Interviewer: The target is cytokinin riboside 5'-monophosphate phosphoribohydrolase from Bacillota: MKICVFGAASKTIDEKYITPVEDMGEYLARHGHSLVFGAGSTGEMGAASRGFKRGGGIIHGVVPRFFKENLDEFVNWDCDEMTLTETMRERKGIMEDLADAFIITPGGAGTFEEFFEVLTLKQLGRHRKPIAIYNIDGYYDHMIDAINYSIKTDFIKANCSQLFKVFDETQFDEMIDYIENDDMGNLTVKDLK

The starting binder is a nanobody: EVQLLESGGGEVQPGGSLRLSCAASGFTFTDYGMSWYRQAPGKQREWVSTIVYDGFAAYAESVKGRFTISRDNAKNTLYLQMSSLRAEDTAVYYCATGPKNVIPKNSEGADYWGQGTLVTVKP

Backbone model:
């Protein structure tokens, strides 16, 4: 499967968030999966790509061409395939179209945006792909609480909780099984509005 | 009919230079990214360089600083200027097409291939 990994690019995040993502990448690669990501050389993106490379997996990077001029040292140009885009929106669209599934690793505002984008598109029936949150060290606990409160207050339909699944480090095998085997069953757009 | 015709191969001394050309026909040249690959005897084909539709270029680490890829969209021609040639550059060089904005590197996703041109760097 082509697995799209979203996550932070920052160099300064704690190693406890890095090591599980690097190990995830190696495991996925050794089990016949490939990576689609934003071609970041550092942070969680760097961790995922290092793991995939160590596992012998194919790495597909998607990067805006203007990064060459200003952000060159932050791009992993050693990907097995690279798609160049004009805009950040085009970059996200291509990553989402190429992917068979999404794994959300710890990240900042851009990662939150990416998660809610793929969640909303799934709610609207624009795709049926698995969405996993890799909740390393409880990083996403507060975001999950906000989603649950939105469900409790009926701003989000309760059936939308079935569109994604949350896993911590002790549930890695369950996360992989979900990514490989999930279908939405009989859920429809009407069930999600 | 899509055709890619490589030329400019030959024998050269170490440290020498060659310029390869690839004449393209039968498709809209500017809708494609263009690549050079090479295959040494008994080795797998390896990616050398790619130039996308607007001139953005990338190179394999082994050829950076020595090889320059270019394209003339008016003449539907791809070029590879090779300099500081070494014995390990001896190979059949292939011109290939790909998606407009993709650098394929180790991908097998080329749409069309040329027949190749032999470059021999003397010991």
């Amino acid at each position: 499967m082509k697995i799209c990994v979203f996550g932070a690019a920052s160099k300064t995040i704690d190693e406890k968030y890095i090591t599980p993502v690097e190990d995830m990448g190696e495991y996925l690669a050794r089990h016949g999966h490939s990576l689609v990501f934003g071609a970041g050389s550092t942070g969680e993106m760097g961790a995922a790509s290092r793991g995939f490379k160590r596992g012998g997996g194919i790495i597909h990077g998607v990067v805006p061409r203007f990064f060459k001029e200003n952000l060159d040292e932050f791009v992993n140009w050693d990907c097995d395939e690279m798609t160049l885009t004009e805009t950040m929106r085009e970059r996200k669209g291509i990553m989402e179209d190429l992917a068979d599934a999404f794994i959300i690793t710890p990240g900042g505002a851009g990662t939150f945006e990416e998660f809610f984008e793929v969640l909303t598109l799934k709610q609207l029936g624009r795709h049926r792909k698995p969405i996993a949150i890799y909740n390393i060290d409880g990083y996403y606990d507060h975001m999950i609480d906000a989603i649950n409160y939105s469900i409790k207050t009926d701003f989000i339909k309760a059936n939308c909780s079935q569109l994604f699944k949350v896993f911590d480090e002790t549930q890695f095998d369950e996360m992989i099984d979900y990514i490989e085997n999930d279908d939405m069953g009989n859920l429809t757009v009407k069930d999600l509005k | 009919e899509v055709q890619l015709l490589e030329s400019g191969g030959g024998e050269v001394q170490p440290g020498g230079s060659l310029r390869l050309s690839c004449a393209a026909s039968g498709f809209t040249f500017t809708d494609y990214g263009m690549s050079w690959y090479r295959q040494a005897p008994g080795k797998q084909r390896e990616w050398v360089s790619t130039i996308v539709y607007d001139g953005f270029a990338a190179y394999a680490e082994s050829v950076k600083g020595r090889f320059t890829i270019s394209r003339d969209n008016a003449k539907n021609t791809l070029y590879l200027q090779m300099s500081s040639l070494r014995a390990e550059d001896t190979a059949v060089y292939y011109c290939a097409t790909g998606p407009k904005n993709v650098i394929p590197k180790n991908s097998e996703g080329a749409d069309y291939w040329g027949q190749g041109t032999l470059v021999t760097v003397k010991p």

Where do they meet?

Designer: Numbering each chain sequentially, the binder's CDR3 pairs backbone to backbone with target D80, M82 and L84, along a strand and the loop before it. CDR2 reaches target R65 and K68 on a helix, as well as W77, L84 and E86. All structures and binding effects here are predictions, not measurements, and may be mistaken.

Interviewer: In the first round, does the binder lose binding with N106R?

Designer: No, it is predicted to gain, and this becomes the baseline. Asparagine hydrogen-bonds to target D80, whereas arginine rests against it and forms a salt bridge. Binder K105 also picks up a backbone bond to D80. Positive charge seems to suit this acidic spot.

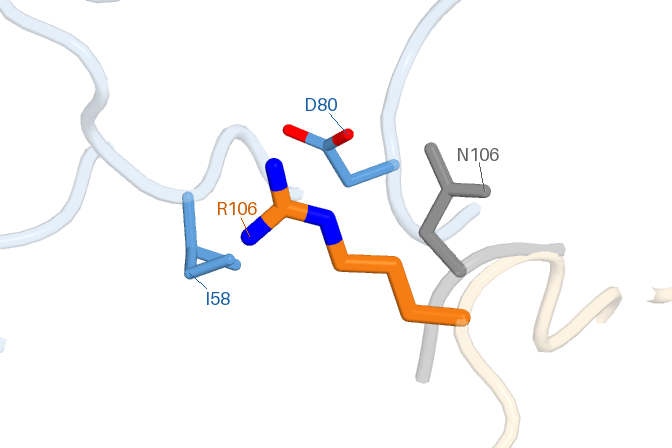
N106R near target I58 and D80, with the old side chain gray, the new one orange and target residues blue. These views use one predicted model apiece and draw its polar contacts as dashes; only those that persist from model to model count as bonds in the text.

Interviewer: Is K105R predicted to strengthen or weaken binding?

Designer: Neither, so lysine stays. Both residues hydrogen-bond to the backbone of target W77 and pair with target D80, which suggests that either long, basic side chain serves.

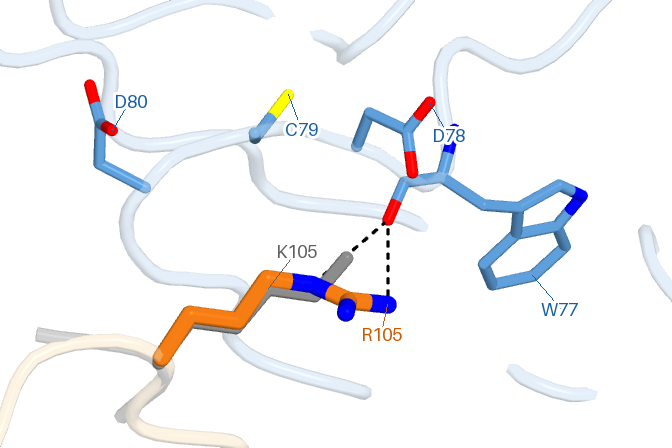
K105R beside target W77, D78, C79 and D80.

Interviewer: After D54E, does the nanobody bind more or less avidly?

Designer: Less avidly, by prediction. Aspartate forms a salt bridge with target R65, close to the negative charge of target E86. Glutamate's extra length may fit poorly there, but the variant has no reliable placement to confirm that.

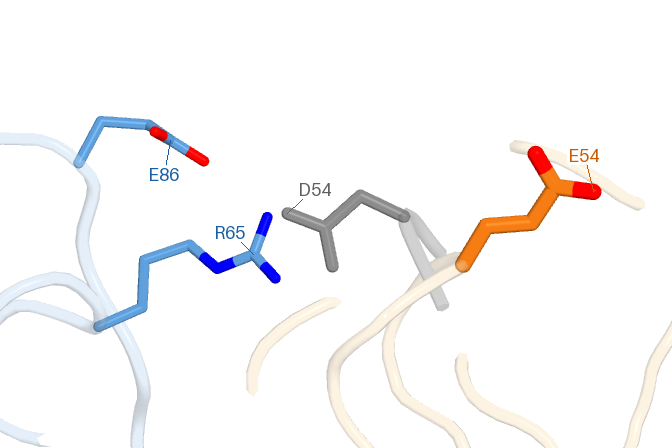
D54E laid onto the earlier design's pose, with target R65 and E86.

Interviewer: How does I103Y stack up against the baseline?

Designer: Far behind in predicted binding. Isoleucine lies against target M82 and L84 while its backbone pairs with M82. The variant's position is uncertain, so crowding by the larger ring is only an inference.

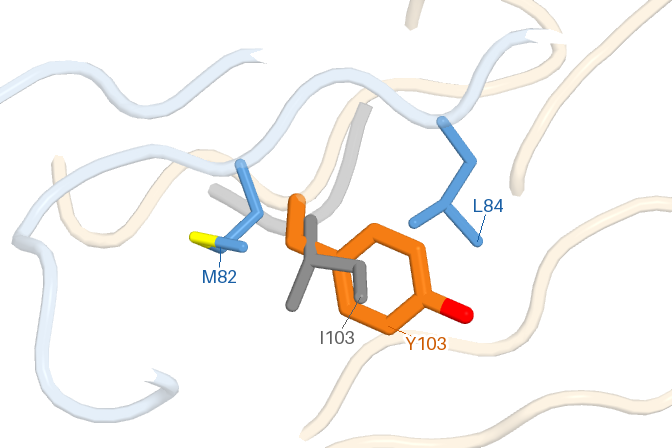
I103Y with target M82 and L84.

Interviewer: Would you expect P104L to help the binder engage?

Designer: Yes, it is expected to help greatly, and it joins the baseline. Proline only grazes target D80 and E81, while leucine settles against E81. Binder V102 loses contact with E81, and binder R106 moves its salt bridge there from D80. Better packing or a freer backbone could be responsible.

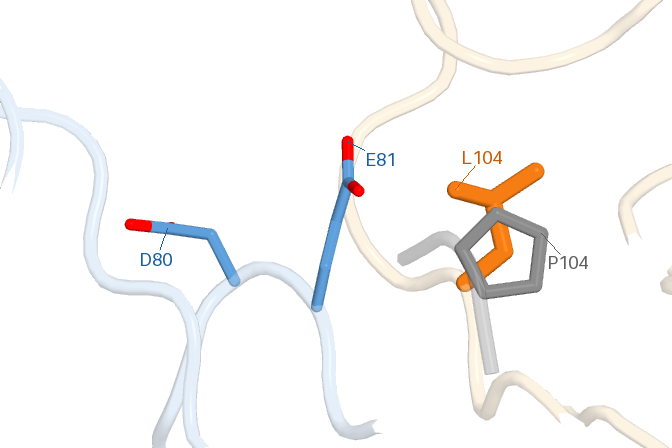
P104L beside target D80 and E81.

Interviewer: On this new baseline, is binding lower or higher after I103Y?

Designer: Much lower again in the prediction, with no dependable pose. The neighbouring leucine apparently does nothing to help tyrosine replace isoleucine at target M82 and L84.

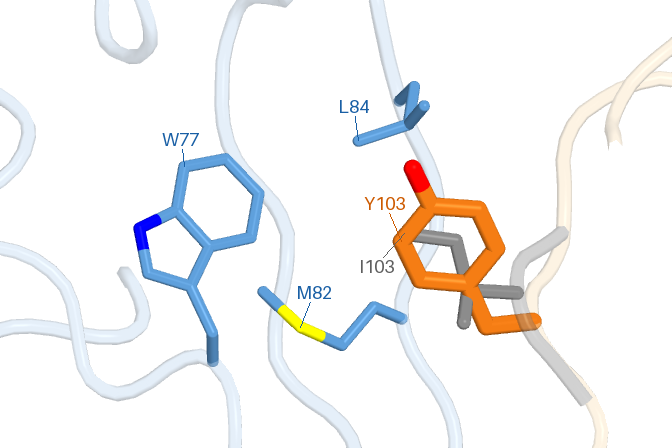
I103Y with target W77, M82 and L84.

Interviewer: Is binding lost with N101L?

Designer: No, predicted binding is preserved, and the baseline stands. Leucine gives up asparagine's side-chain hydrogen bond to target L84 but keeps the backbone pairing, which may be the part that matters.

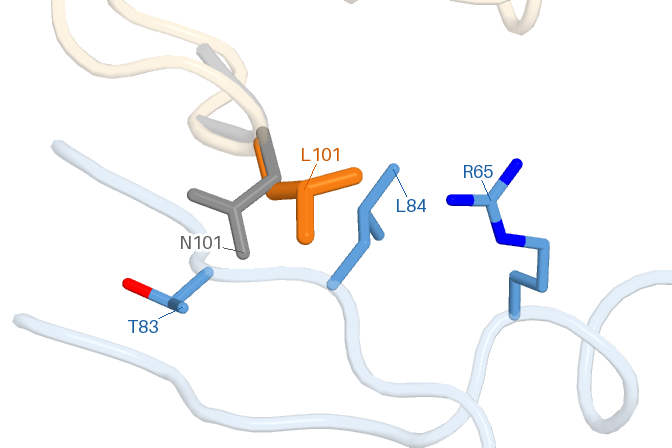
N101L near target R65, T83 and L84.

Interviewer: Should V102F strengthen or weaken binding?

Designer: It is predicted to weaken it sharply. Valine sits against target T83, and phenylalanine spreads onto target H60, E81 and M82 as well. However, hydrogen bonds from binder N101 to target L84 and from binder R106 to target D80 disappear. The ring touches more but probably disturbs the loop's alignment.

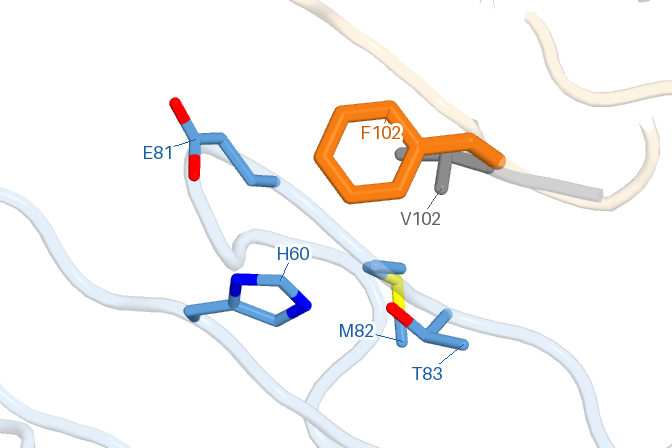
V102F among target H60, E81, M82 and T83.

Interviewer: After A58L, does it bind more or less avidly?

Designer: More avidly, as modelled, so the change is carried forward. Alanine at this CDR2 position has no lasting contact, whereas leucine reaches target W77, plausibly covering part of its hydrophobic ring. Meanwhile, the side chain of binder N101 switches from target L84 to R65, and binder I103 stops packing against target M82.

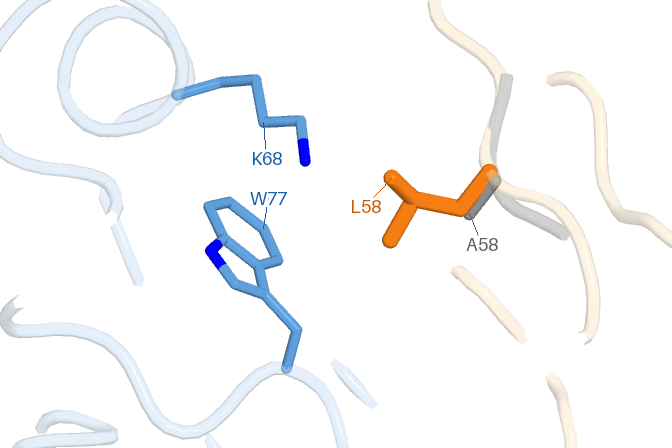
A58L near target K68 and W77.

Interviewer: How does K105T compare with the baseline?

Designer: Its computed binding falls far behind. Threonine keeps the backbone pairing with target D80 but loses the packing there and the hydrogen bond to target W77. Since arginine makes both contacts, threonine is probably too short.

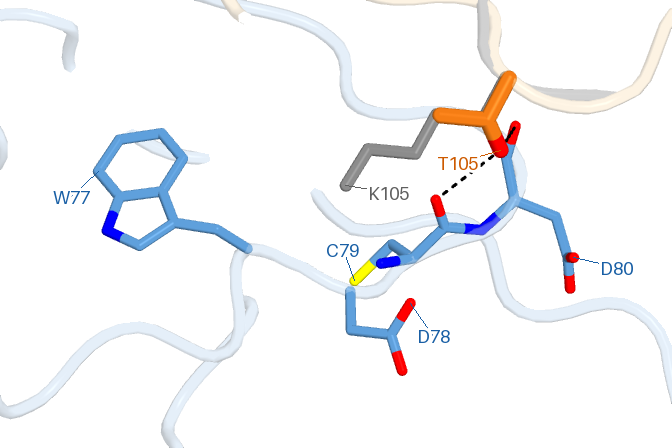
K105T beside target W77, D78, C79 and D80.

Interviewer: Would you expect Y53F to help?

Designer: No, predicted engagement is unaffected, and tyrosine stays. Although it hydrogen-bonds to target E86 in the starting design, here either ring merely brushes target R65, so the hydroxyl seems dispensable.

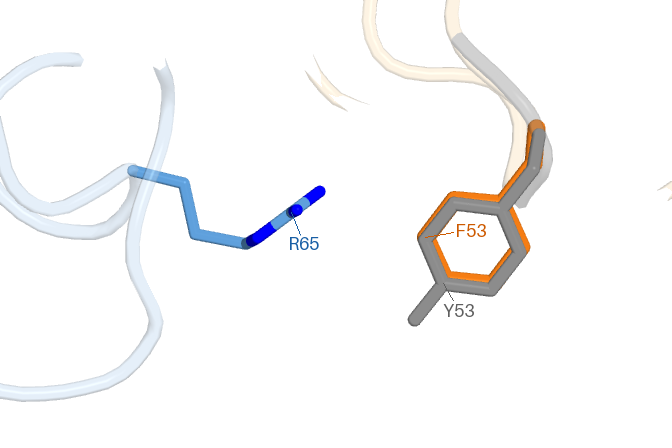
Y53F next to target R65.

Interviewer: Is binding lower or higher after L104H?

Designer: Lower, according to the prediction. Histidine still lies against target E81 and adds a hydrogen bond to it, but binder R106 loses its salt bridge to E81 and its backbone bond to target D80. Histidine may compete with arginine for the same carboxylate.

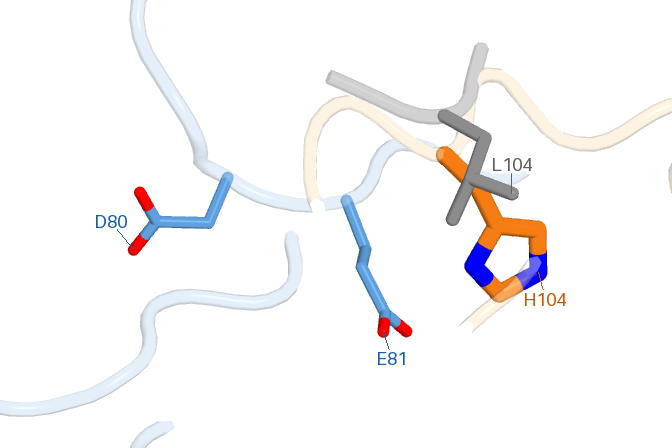
L104H beside target D80 and E81.

Interviewer: Is binding lost with V102S?

Designer: Yes, modelled binding declines. Serine trades packing against target T83 for a hydrogen bond, while binder I103 loses touch with target L84 and binder R106 unpairs from target D80. Taken with phenylalanine, this suggests a preference for a small hydrophobic side chain.

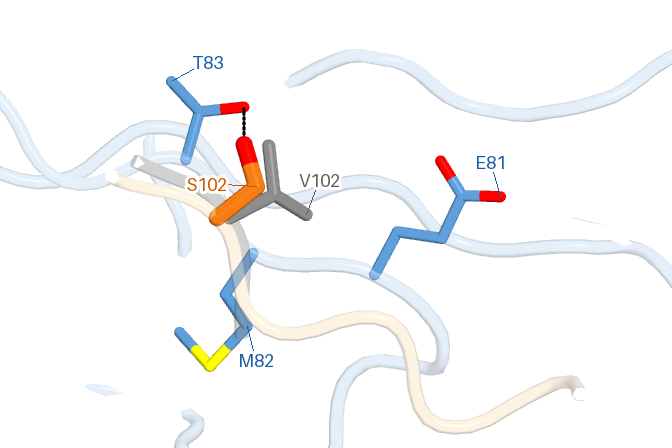
V102S with target E81, M82 and T83.

Interviewer: Is R106Y predicted to strengthen or weaken binding?

Designer: It is predicted to weaken it greatly. Tyrosine retains contact with target I58 and the backbone bond to target D80, but loses the packing against D80 and E81 and the salt bridge. A neutral ring seems a poor partner for this acidic pair.

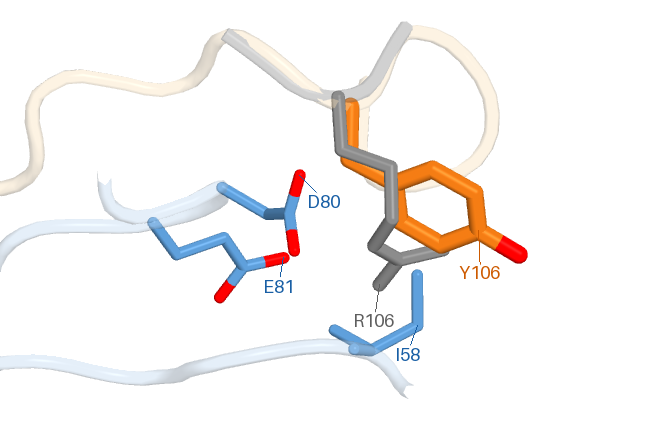
R106Y near target I58, D80 and E81.

Interviewer: Does it bind more or less avidly after I103L?

Designer: Less avidly, as computed. Leucine keeps the backbone bond to target M82 and the contact with L84, and adds packing against target W77 and M82. The contacts don't explain the decline, though isoleucine's branching near the backbone may better suit a strand.

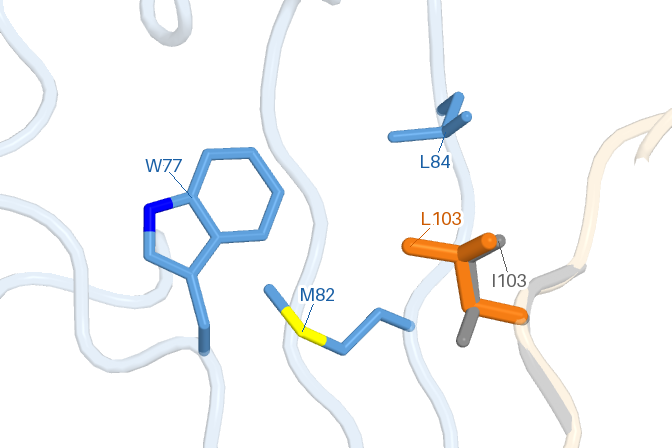
I103L with target W77, M82 and L84.

Interviewer: Where does F56T stand against the baseline?

Designer: Behind it on predicted binding. Phenylalanine lies across target R65, K68 and L84. Threonine still touches L84 and hydrogen-bonds to R65, but no longer reaches K68. That polar bond apparently cannot replace the ring's broad surface.

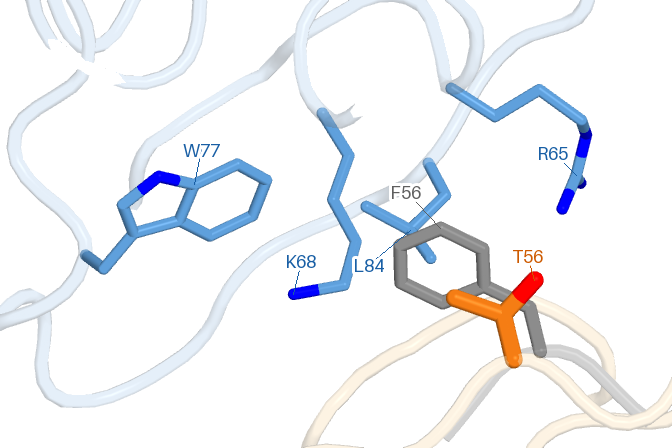
F56T among target R65, K68, W77 and L84.

Interviewer: Would you expect L58W to help engagement?

Designer: No, it is expected to hinder it. Tryptophan keeps leucine's contact with target W77 and adds target K68, so the contacts offer no clear reason. Its bulk may be awkward here.

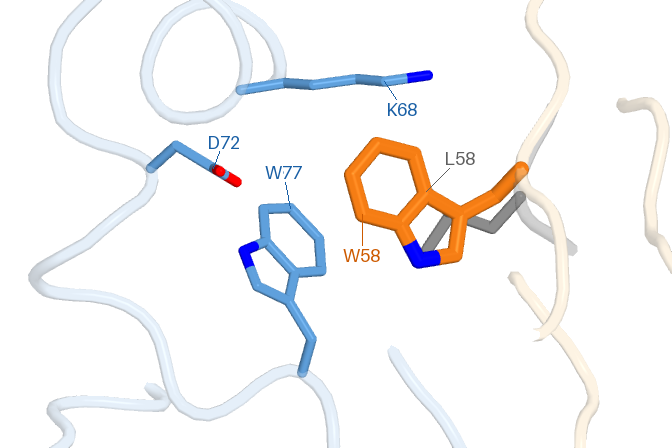
L58W near target K68, D72 and W77.

Interviewer: Which design comes out best overall?

Designer: A58L/P104L/N106R, with a confidently modelled interface and far better predicted binding than the start: EVQLLESGGGEVQPGGSLRLSCAASGFTFTDYGMSWYRQAPGKQREWVSTIVYDGFALYAESVKGRFTISRDNAKNTLYLQMSSLRAEDTAVYYCATGPKNVILKRSEGADYWGQGTLVTVKP

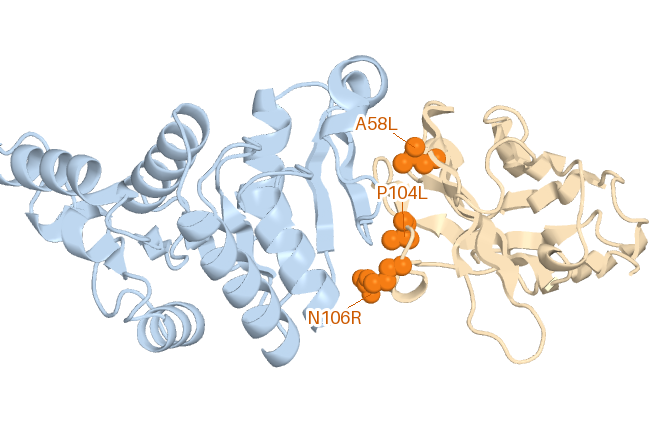
The final complex, with the target pale blue, the binder pale orange and the side chains changed by A58L/P104L/N106R as orange spheres.

Interviewer: What does this target want from a binder?

Designer: The predictions favor a CDR3 whose backbone pairs with target D80, M82 and L84, carrying compact, branched side chains at binder V102 and I103, followed by leucine at 104. They favor long, basic residues next: lysine or arginine at 105 to reach the backbone of target W77, and arginine at 106 for target D80 and E81. In CDR2, they favor aspartate at 54 facing target R65, an aromatic ring at 56, and leucine at 58 against target W77.

Binder positions 53 and 101 tolerate the changes tried. The predictions argue against large rings at 58, 102 and 103, the polar replacements at 56, 102 and 104, and removing the charge at 105 or 106. Even D54E and I103L carry a predicted cost, so neither similar chemistry nor extra contacts guarantee a good fit.